# Mutating a nanobody against a Rhodospirillales carrier domain

The target is a carrier domain-containing protein from Rhodospirillales, and the sequence used here may be just one domain of it.

Target sequence: MSVPPAPRDLIATALECDPDSLSDESGLGSHPQWDSMGHMAVMLALEAHYGVAISDATIRAYASFPSIRELYASLAPPGPVADGG

The binder is a 122-residue nanobody.

Starting sequence: QVQLQESGGGLVQPGGSLRLSCSASGSISSFDSVGWYRQALGKQRELVANIKSSGSIKYIDSVKGRFTISRDNAKNMVYLQMNSLKPEDTAVYFCNAGRDGPGPGGIPLYYWGQGTQVTVSS

Backbone model:
């Protein structure tokens, strides 16, 4: 099982976009690659790396770069070194 | 409420072909994307192929040149032609349809079929 990617890299890989194209304004419907297909790719990556269930609630909750960054902060392992996010 | 149902799965030898079909109980022209995902035993679900309402088509690299997705909006059907099948293509294949939600709330809706098993084995 590989080390999970950082939030920017997880999203960029799922959307197949340049990581630098992501900003605090990036999200579903506001980024060119972040349409319904792209968002499913993001949700599948979150499921794979963090066990986030895919539901109407989580699809809504994690529909932006800042919200996924917040998820990472809430799920990081305790201790001085994060295990990749 | 839309229901999706897959068919056409089965057991096939390496190098063989299968054609998967997905029938929708409602109009597929109302979706922003339709496509196929797969899940092999012990692995995450992954995209295989998708068609957007714009006509744009995407395949993952491992199936490019071997698989062809198409749809027939008049018949509410989505197809996946799978050629040159390999053992690593063994998985449950799911039909998926997505609708962008640009209104208040902005939440996409997704519909999944029950899956159809594809087994590639000598």
């Amino acid at each position: 099982m590989s080390v999970p990617p950082a939030p920017r890299d997880l999203i960029a890989t799922a959307l197949e976009c340049d990581p630098d194209s992501l900003s605090d304004e990036s999200g579903l419907g506001s980024h060119p690659q972040w349409d319904s297909m792209g968002h499913m790719a993001v949700m599948l990556a979150l499921e794979a790396h963090y066990g986030v269930a895919i539901s109407d609630a989580t699809i809504r909750a994690y529909a932006s770069f800042p919200s996924i960054r917040e998820l990472y902060a809430s799920l990081a392992p305790p201790g001085p070194v994060a295990d990749g996010g | 409420q839309v229901q999706l149902q897959e068919s056409g799965g089965g057991l096939v030898q390496p190098g063989g072909s299968l054609r998967l079909s997905c029938s929708a109980s409602g109009s597929i022209s109302s979706f922003d994307s339709v496509g196929w995902y797969r899940q092999a035993l012990g692995k995450q679900r992954e995209l295989v192929a998708n068609i957007k309402s714009s006509g744009s088509i995407k395949y993952i690299d491992s199936v490019k040149g071997r698989f062809t997705i198409s749809r027939d909006n008049a018949k509410n059907m989505v197809y996946l032609q799978m050629n040159s099948l390999k053992p690593e293509d063994t998985a449950v294949y799911f039909c998926n349809a997505g609708r962008d939600g640009p209104g208040p709330g902005g939440i996409p809706l997704y519909y999944w079929g029950q899956g159809t098993q594809v087994t590639v084995s000598s």

The site is largely helical, taking in target S36, M37, H39, M40, L44, A48, I59 and R60, along with loop residues such as E16, L28 and D35. Numbering runs sequentially along each chain and follows no antibody scheme.

All structures and binding outcomes here are predictions from computer models, not measurements. In each round, a script mutates the working design, the best one so far, and the variant is compared with it.

## CDR3 and CDR1 near target S36

Problem: Before R99K goes on the order sheet, is it predicted to hurt binding?

Solution: No, it is essentially neutral in the model. Arginine at this CDR3 position only grazes target S36, and lysine does the same. Keeping the positive charge at such a marginal contact probably changes little. The starting sequence remains the working design.

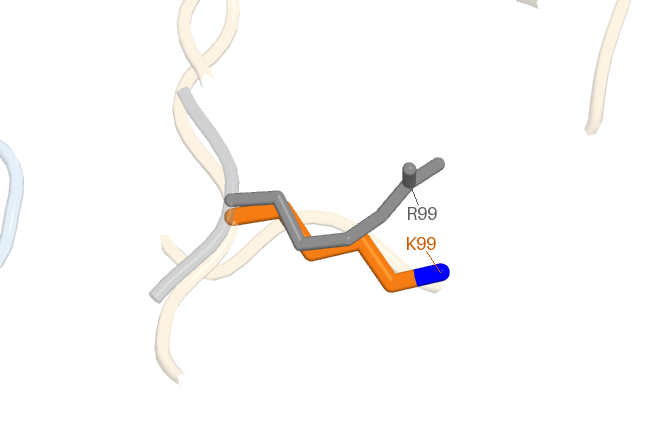
R99K is shown with no target residue near enough to draw; in the close-ups, the old side chain is gray, the new one orange and target residues blue. The close-ups each come from a single predicted structure, whose polar contacts are dashed; the text counts only contacts that most of the models share.

Problem: Consider R99P with G106A. Does the pair raise, lower or preserve predicted binding?

Solution: It lowers it sharply and is discarded. In CDR3, R99 brushes target S36 and G106 brushes target L28, but the variant cannot be placed reliably on the target. Adding proline and removing glycine both restrict the backbone, so the loop may lose a shape it needs. Either mutation could be responsible.

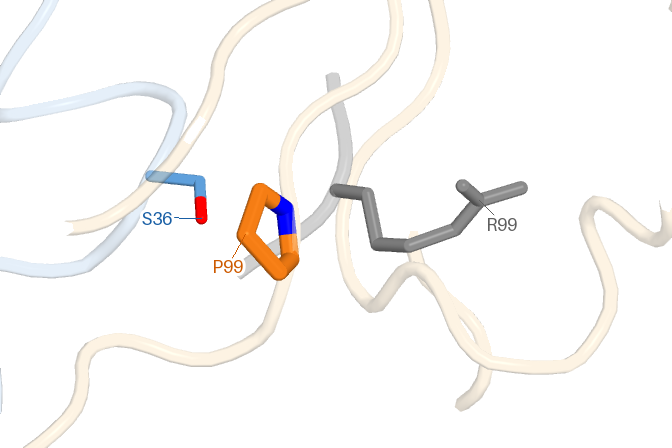
R99P is shown with target S36.

Problem: Is modelled binding impaired by S33T with G98R?

Solution: Yes, severely, and neither is kept. S33 in CDR1 lightly touches target S36 and M37, while G98 in CDR3 just reaches target S36. The variant has no dependable pose. Burying arginine's charge beside a methionine could be costly, but threonine's part cannot be separated out.

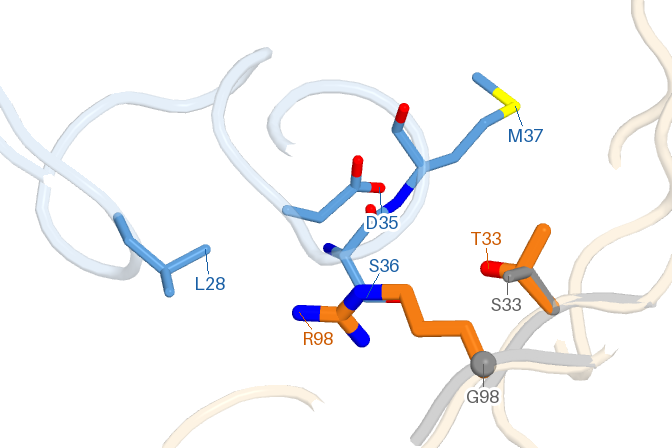
G98R and S33T are laid onto the earlier design's pose, with target L28, D35, S36 and M37.

Problem: Would Y110R hurt predicted binding?

Solution: Yes, it suffers badly, so tyrosine stays. Y110 in CDR3 hydrogen-bonds to the backbone of target S36 and packs against target S36, M40 and I59. With arginine, the model finds no convincing arrangement. A flexible, charged chain is probably a poor substitute for a ring on this largely nonpolar patch.

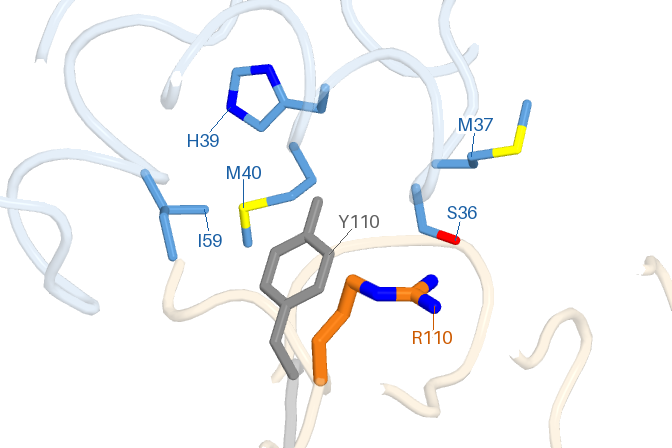
Y110R is laid onto the earlier design's pose, with target S36, M37, H39, M40 and I59.

Problem: Consider S33L. Does predicted binding rise, fall or hold?

Solution: It falls steeply, and the mutation is dropped. The CDR1 serine makes only glancing contact with target S36 and M37, yet leucine leaves the binding pose uncertain. Leucine would ordinarily suit a neighbouring methionine, and the contacts do not explain the loss.

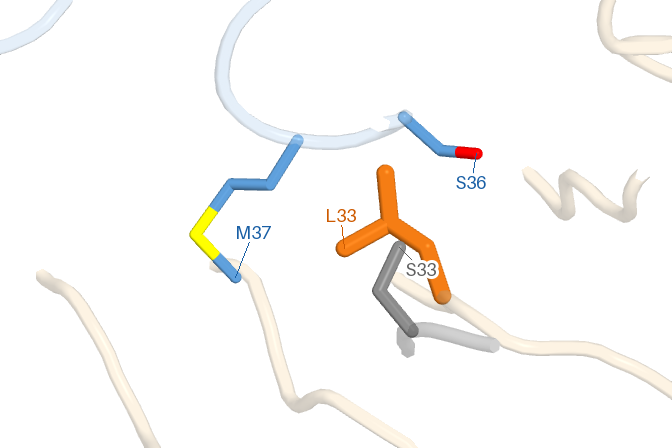
S33L is shown with target S36 and M37.

## The surface facing target M37 and M40

Problem: Is predicted binding impaired by N50H with Y110F?

Solution: Yes, heavily, and the working design stands. N50 in CDR2 rests against target M37, and histidine puts a bulkier ring there. Phenylalanine keeps the ring of Y110 but lacks the hydroxyl that probably bonds to the backbone of target S36. No reliable pose emerges, and either change could be the cause.

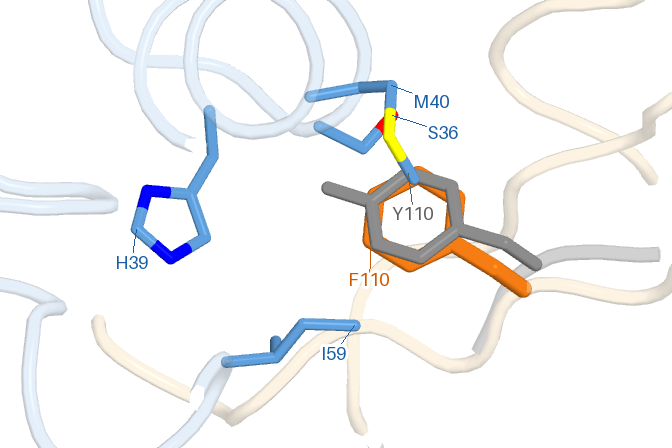
Y110F is shown with target S36, H39, M40 and I59.

Problem: Before ordering S33G with Y110R, should we expect the pair to hurt binding?

Solution: Yes, predicted binding suffers greatly, and both are set aside. Glycine removes the small side chain that skims target S36 and M37, and arginine again replaces the ring lying on target M40 and I59. The pose is unresolved. Y110R alone already causes a large loss, so this round says little about glycine.

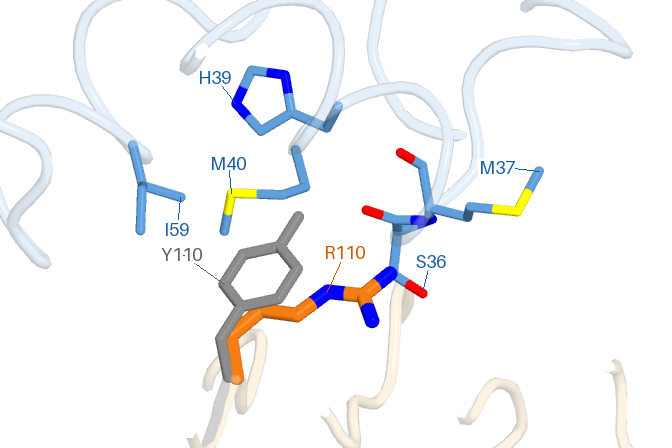
Y110R is laid onto the earlier design's pose, with target S36, M37, H39, M40 and I59.

Problem: Consider Y110K. Does it raise, lower or preserve computed binding?

Solution: It lowers it drastically and is not adopted. Tyrosine both packs on target M40 and I59 and hydrogen-bonds to target S36, whereas the lysine variant has no trustworthy pose. Together with arginine's result, this suggests that a long, positive side chain cannot do the tyrosine's job.

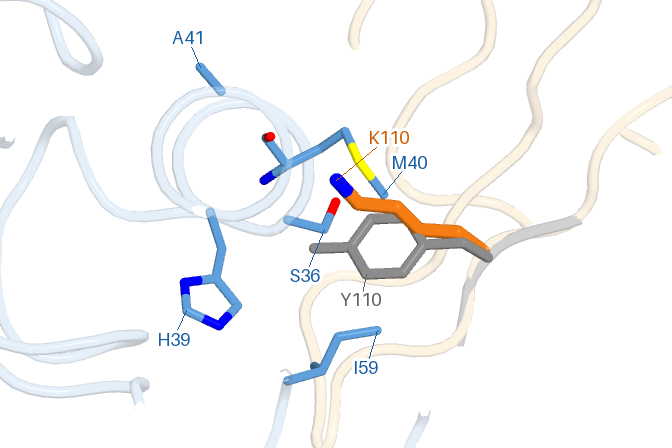
Y110K is laid onto the earlier design's pose, with target S36, H39, M40, A41 and I59.

Problem: Is modelled binding impaired by S33W?

Solution: No, it is preserved, though with no clear gain serine stays. Where serine hardly reaches target S36 and M37, tryptophan hydrogen-bonds to the first and packs on the second. Extra contacts therefore need not improve a prediction. Since tryptophan is tolerated, size alone cannot explain leucine's result at this position.

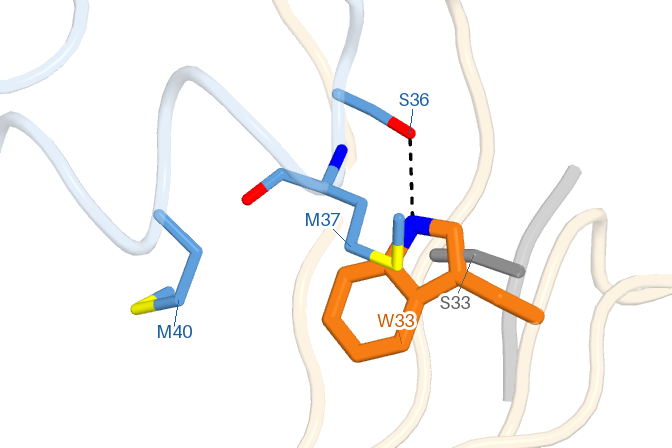
S33W is shown with target S36, M37 and M40.

## The rim of the site and the CDR3 loop

Problem: If K58D goes on the order sheet, is it predicted to hurt binding?

Solution: Yes, by a wide margin, so lysine is retained. K58 in CDR2 forms a salt bridge with target E16, and the aspartate variant cannot be positioned with confidence. Reversing the charge plausibly turns an attraction into repulsion between two acids.

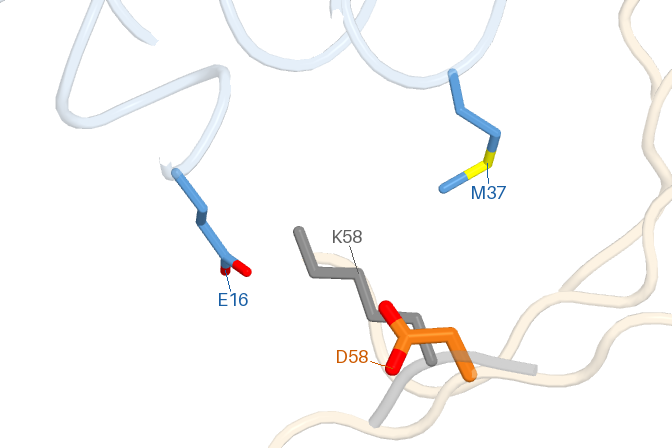
K58D is shown with target E16 and M37.

Problem: Consider P108W. Does predicted binding go up, go down or stay level?

Solution: It goes down, and proline stays. P108 in CDR3 nestles against target L28, S36 and I59, while the tryptophan variant has no settled pose. Proline is compact and stiffens the loop, so tryptophan may crowd the spot, loosen the backbone, or both.

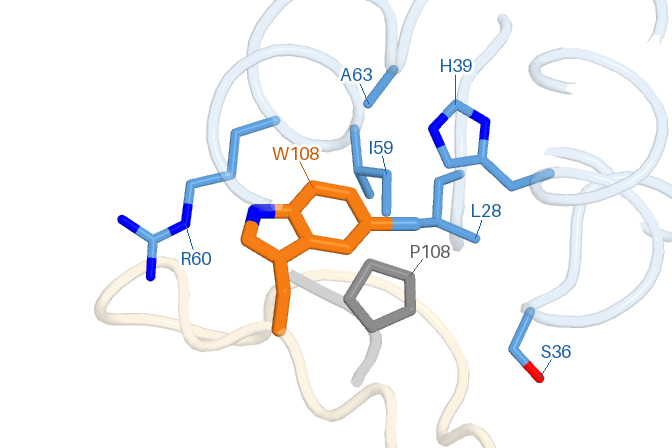
P108W is shown with target L28, S36, H39, I59, R60 and A63.

Problem: Is computed binding impaired by G106M?

Solution: No, it is about the same, and the working design is unchanged. Glycine and methionine alike only skim target L28, so the added side chain finds little to grip. This tolerance hints that R99P is the more damaging partner in the earlier pair with G106A, although alanine is never tested alone.

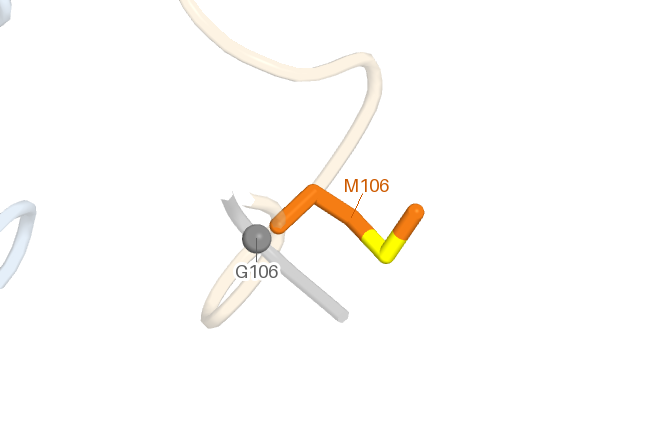
G106M is shown with no target residue near enough to draw.

Problem: Would G98P with D100G hurt predicted binding?

Solution: Yes, it suffers, and the pair is rejected. G98 is at the edge of contact with target S36, while D100, also in CDR3, hydrogen-bonds to that serine's side chain and backbone. The variant's placement is unclear. Losing the carboxylate could matter, as could moving glycine's flexibility along the loop and adding a rigid proline.

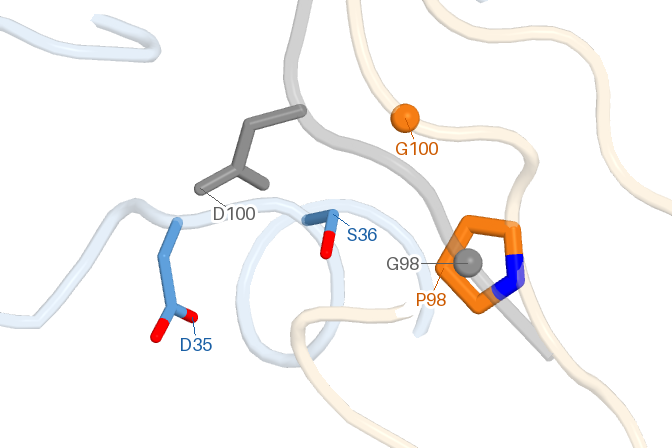
D100G and G98P are laid onto the earlier design's pose, with target D35 and S36.

## Around target D35, S36 and M37

Problem: Consider V34L with N50M. Does the pair raise, lower or preserve predicted binding?

Solution: It raises it, and this variant becomes the working design. Position 34 in CDR1 has no consistent target contact as valine or leucine, and position 50 packs on target M37 as asparagine or methionine. Leucine might support the loops from within, or the two methionines might fit well together. The contacts do not show which mutation helps.

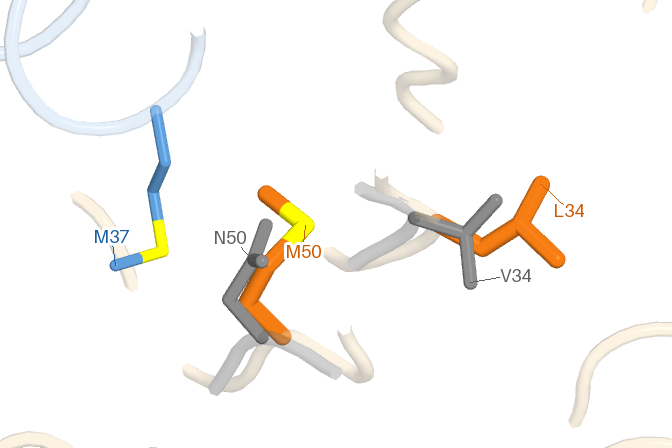
N50M and V34L are shown with target M37.

Problem: Is modelled binding impaired by K52Y with Y110N?

Solution: Yes, greatly, and neither is carried forward. K52 in CDR2 forms a salt bridge with target D35, which uncharged tyrosine cannot make. In this working design, Y110 hydrogen-bonds to the backbone of target S36 and M40 and packs on both and on target I59. Asparagine offers far less packing surface. The variant yields no credible pose, and the two effects cannot be separated.

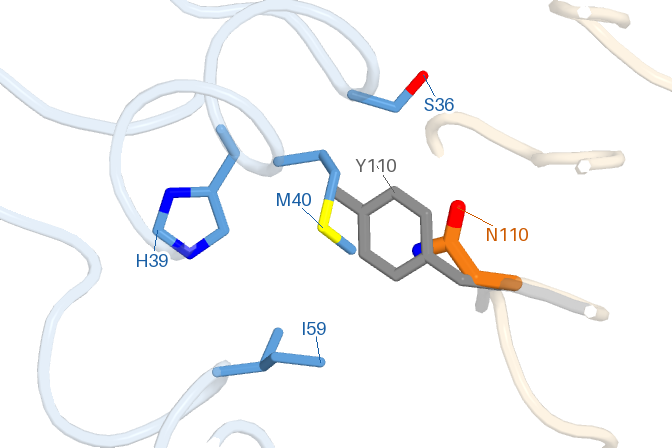
Y110N is laid onto the earlier design's pose, with target S36, H39, M40 and I59.

Problem: Before G98L with R99K goes on the order sheet, is the pair predicted to hurt binding?

Solution: No, it actually helps in the model, and both mutations join the working design. Neither G98 nor R99 holds a steady target contact beforehand. L98 now packs against target S36 and M37, while K99 stays out of contact. Framework Q44 also gains packing on target L44, and K52 loses its salt bridge to target D35.

Leucine's nonpolar contact is the likelier source of the gain, since R99K alone is neutral in the starting design, but G98L is never tested by itself.

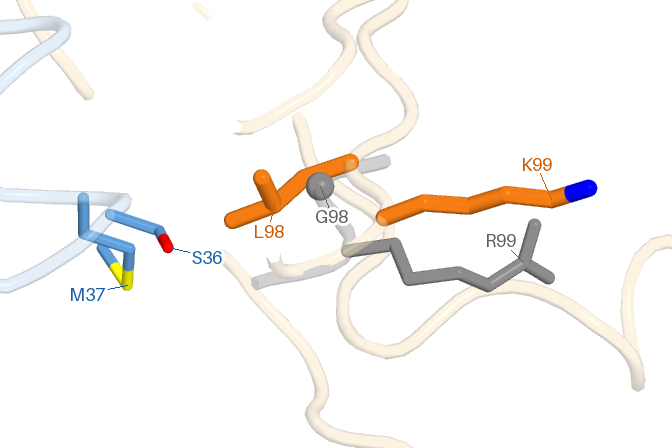
G98L and R99K are shown with target S36 and M37.

Problem: Consider M50N. Does it raise, lower or preserve predicted binding?

Solution: It raises it, and the restored asparagine is kept in the working design. Both residues pack on target M37, so the contacts do not explain the difference. With L98 now against that same methionine, a smaller neighbour may fit better. Alternatively, V34L may account for the earlier gain with no help from N50M.

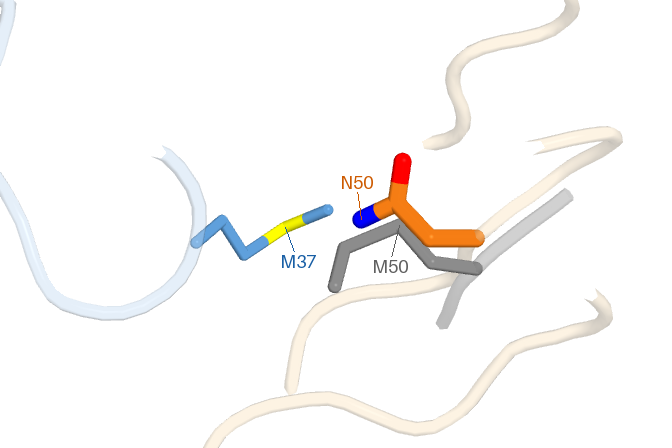
M50N is shown with target M37.

## The whole interface

The best design overall carries V34L, G98L and R99K. Its predicted binding is far better than the starting design's, and its interface is modelled with confidence.

Final sequence: QVQLQESGGGLVQPGGSLRLSCSASGSISSFDSLGWYRQALGKQRELVANIKSSGSIKYIDSVKGRFTISRDNAKNMVYLQMNSLKPEDTAVYFCNALKDGPGPGGIPLYYWGQGTQVTVSS

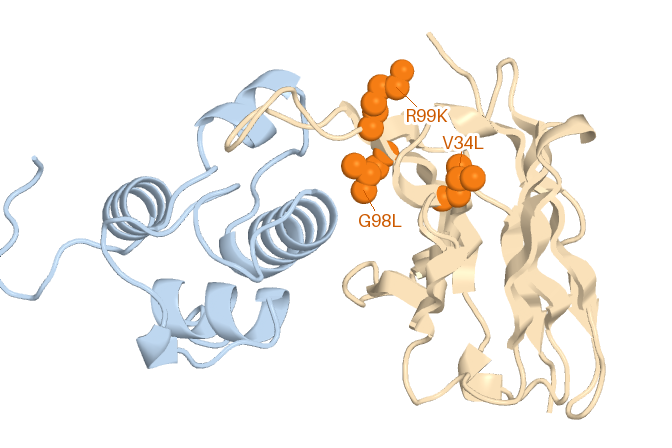
The final complex shows the target in pale blue and the binder in pale orange, with side chains that differ from the start as orange spheres.

The predictions favor a binder that covers the target's nonpolar patch and hydrogen-bonds to target S36. Tyrosine at binder position 110 does both, and every variant that replaces it fares far worse. D100 supplies another hydrogen bond to that serine, compact P108 packs on target L28 and S36, and I107 lies against target R60.

Around target M37, the favored combination is leucine at 98, asparagine at 50 and framework L47, with L34 out of contact. Framework Y37, W112, Q44 and R45 together cover target M40, L44 and A48, though no round tests them. The starting salt bridges are absent from the final model, so none appears essential, but an acid at binder position 58 is strongly disfavored in the starting design.

The predictions also argue against arginine or lysine at 110, tryptophan at 108 and leucine at 33. Proline at 98 or 99 and arginine at 98 deserve caution, though they appear only alongside other mutations. Added bulk in the form of W33 or M106 brings no clear predicted benefit.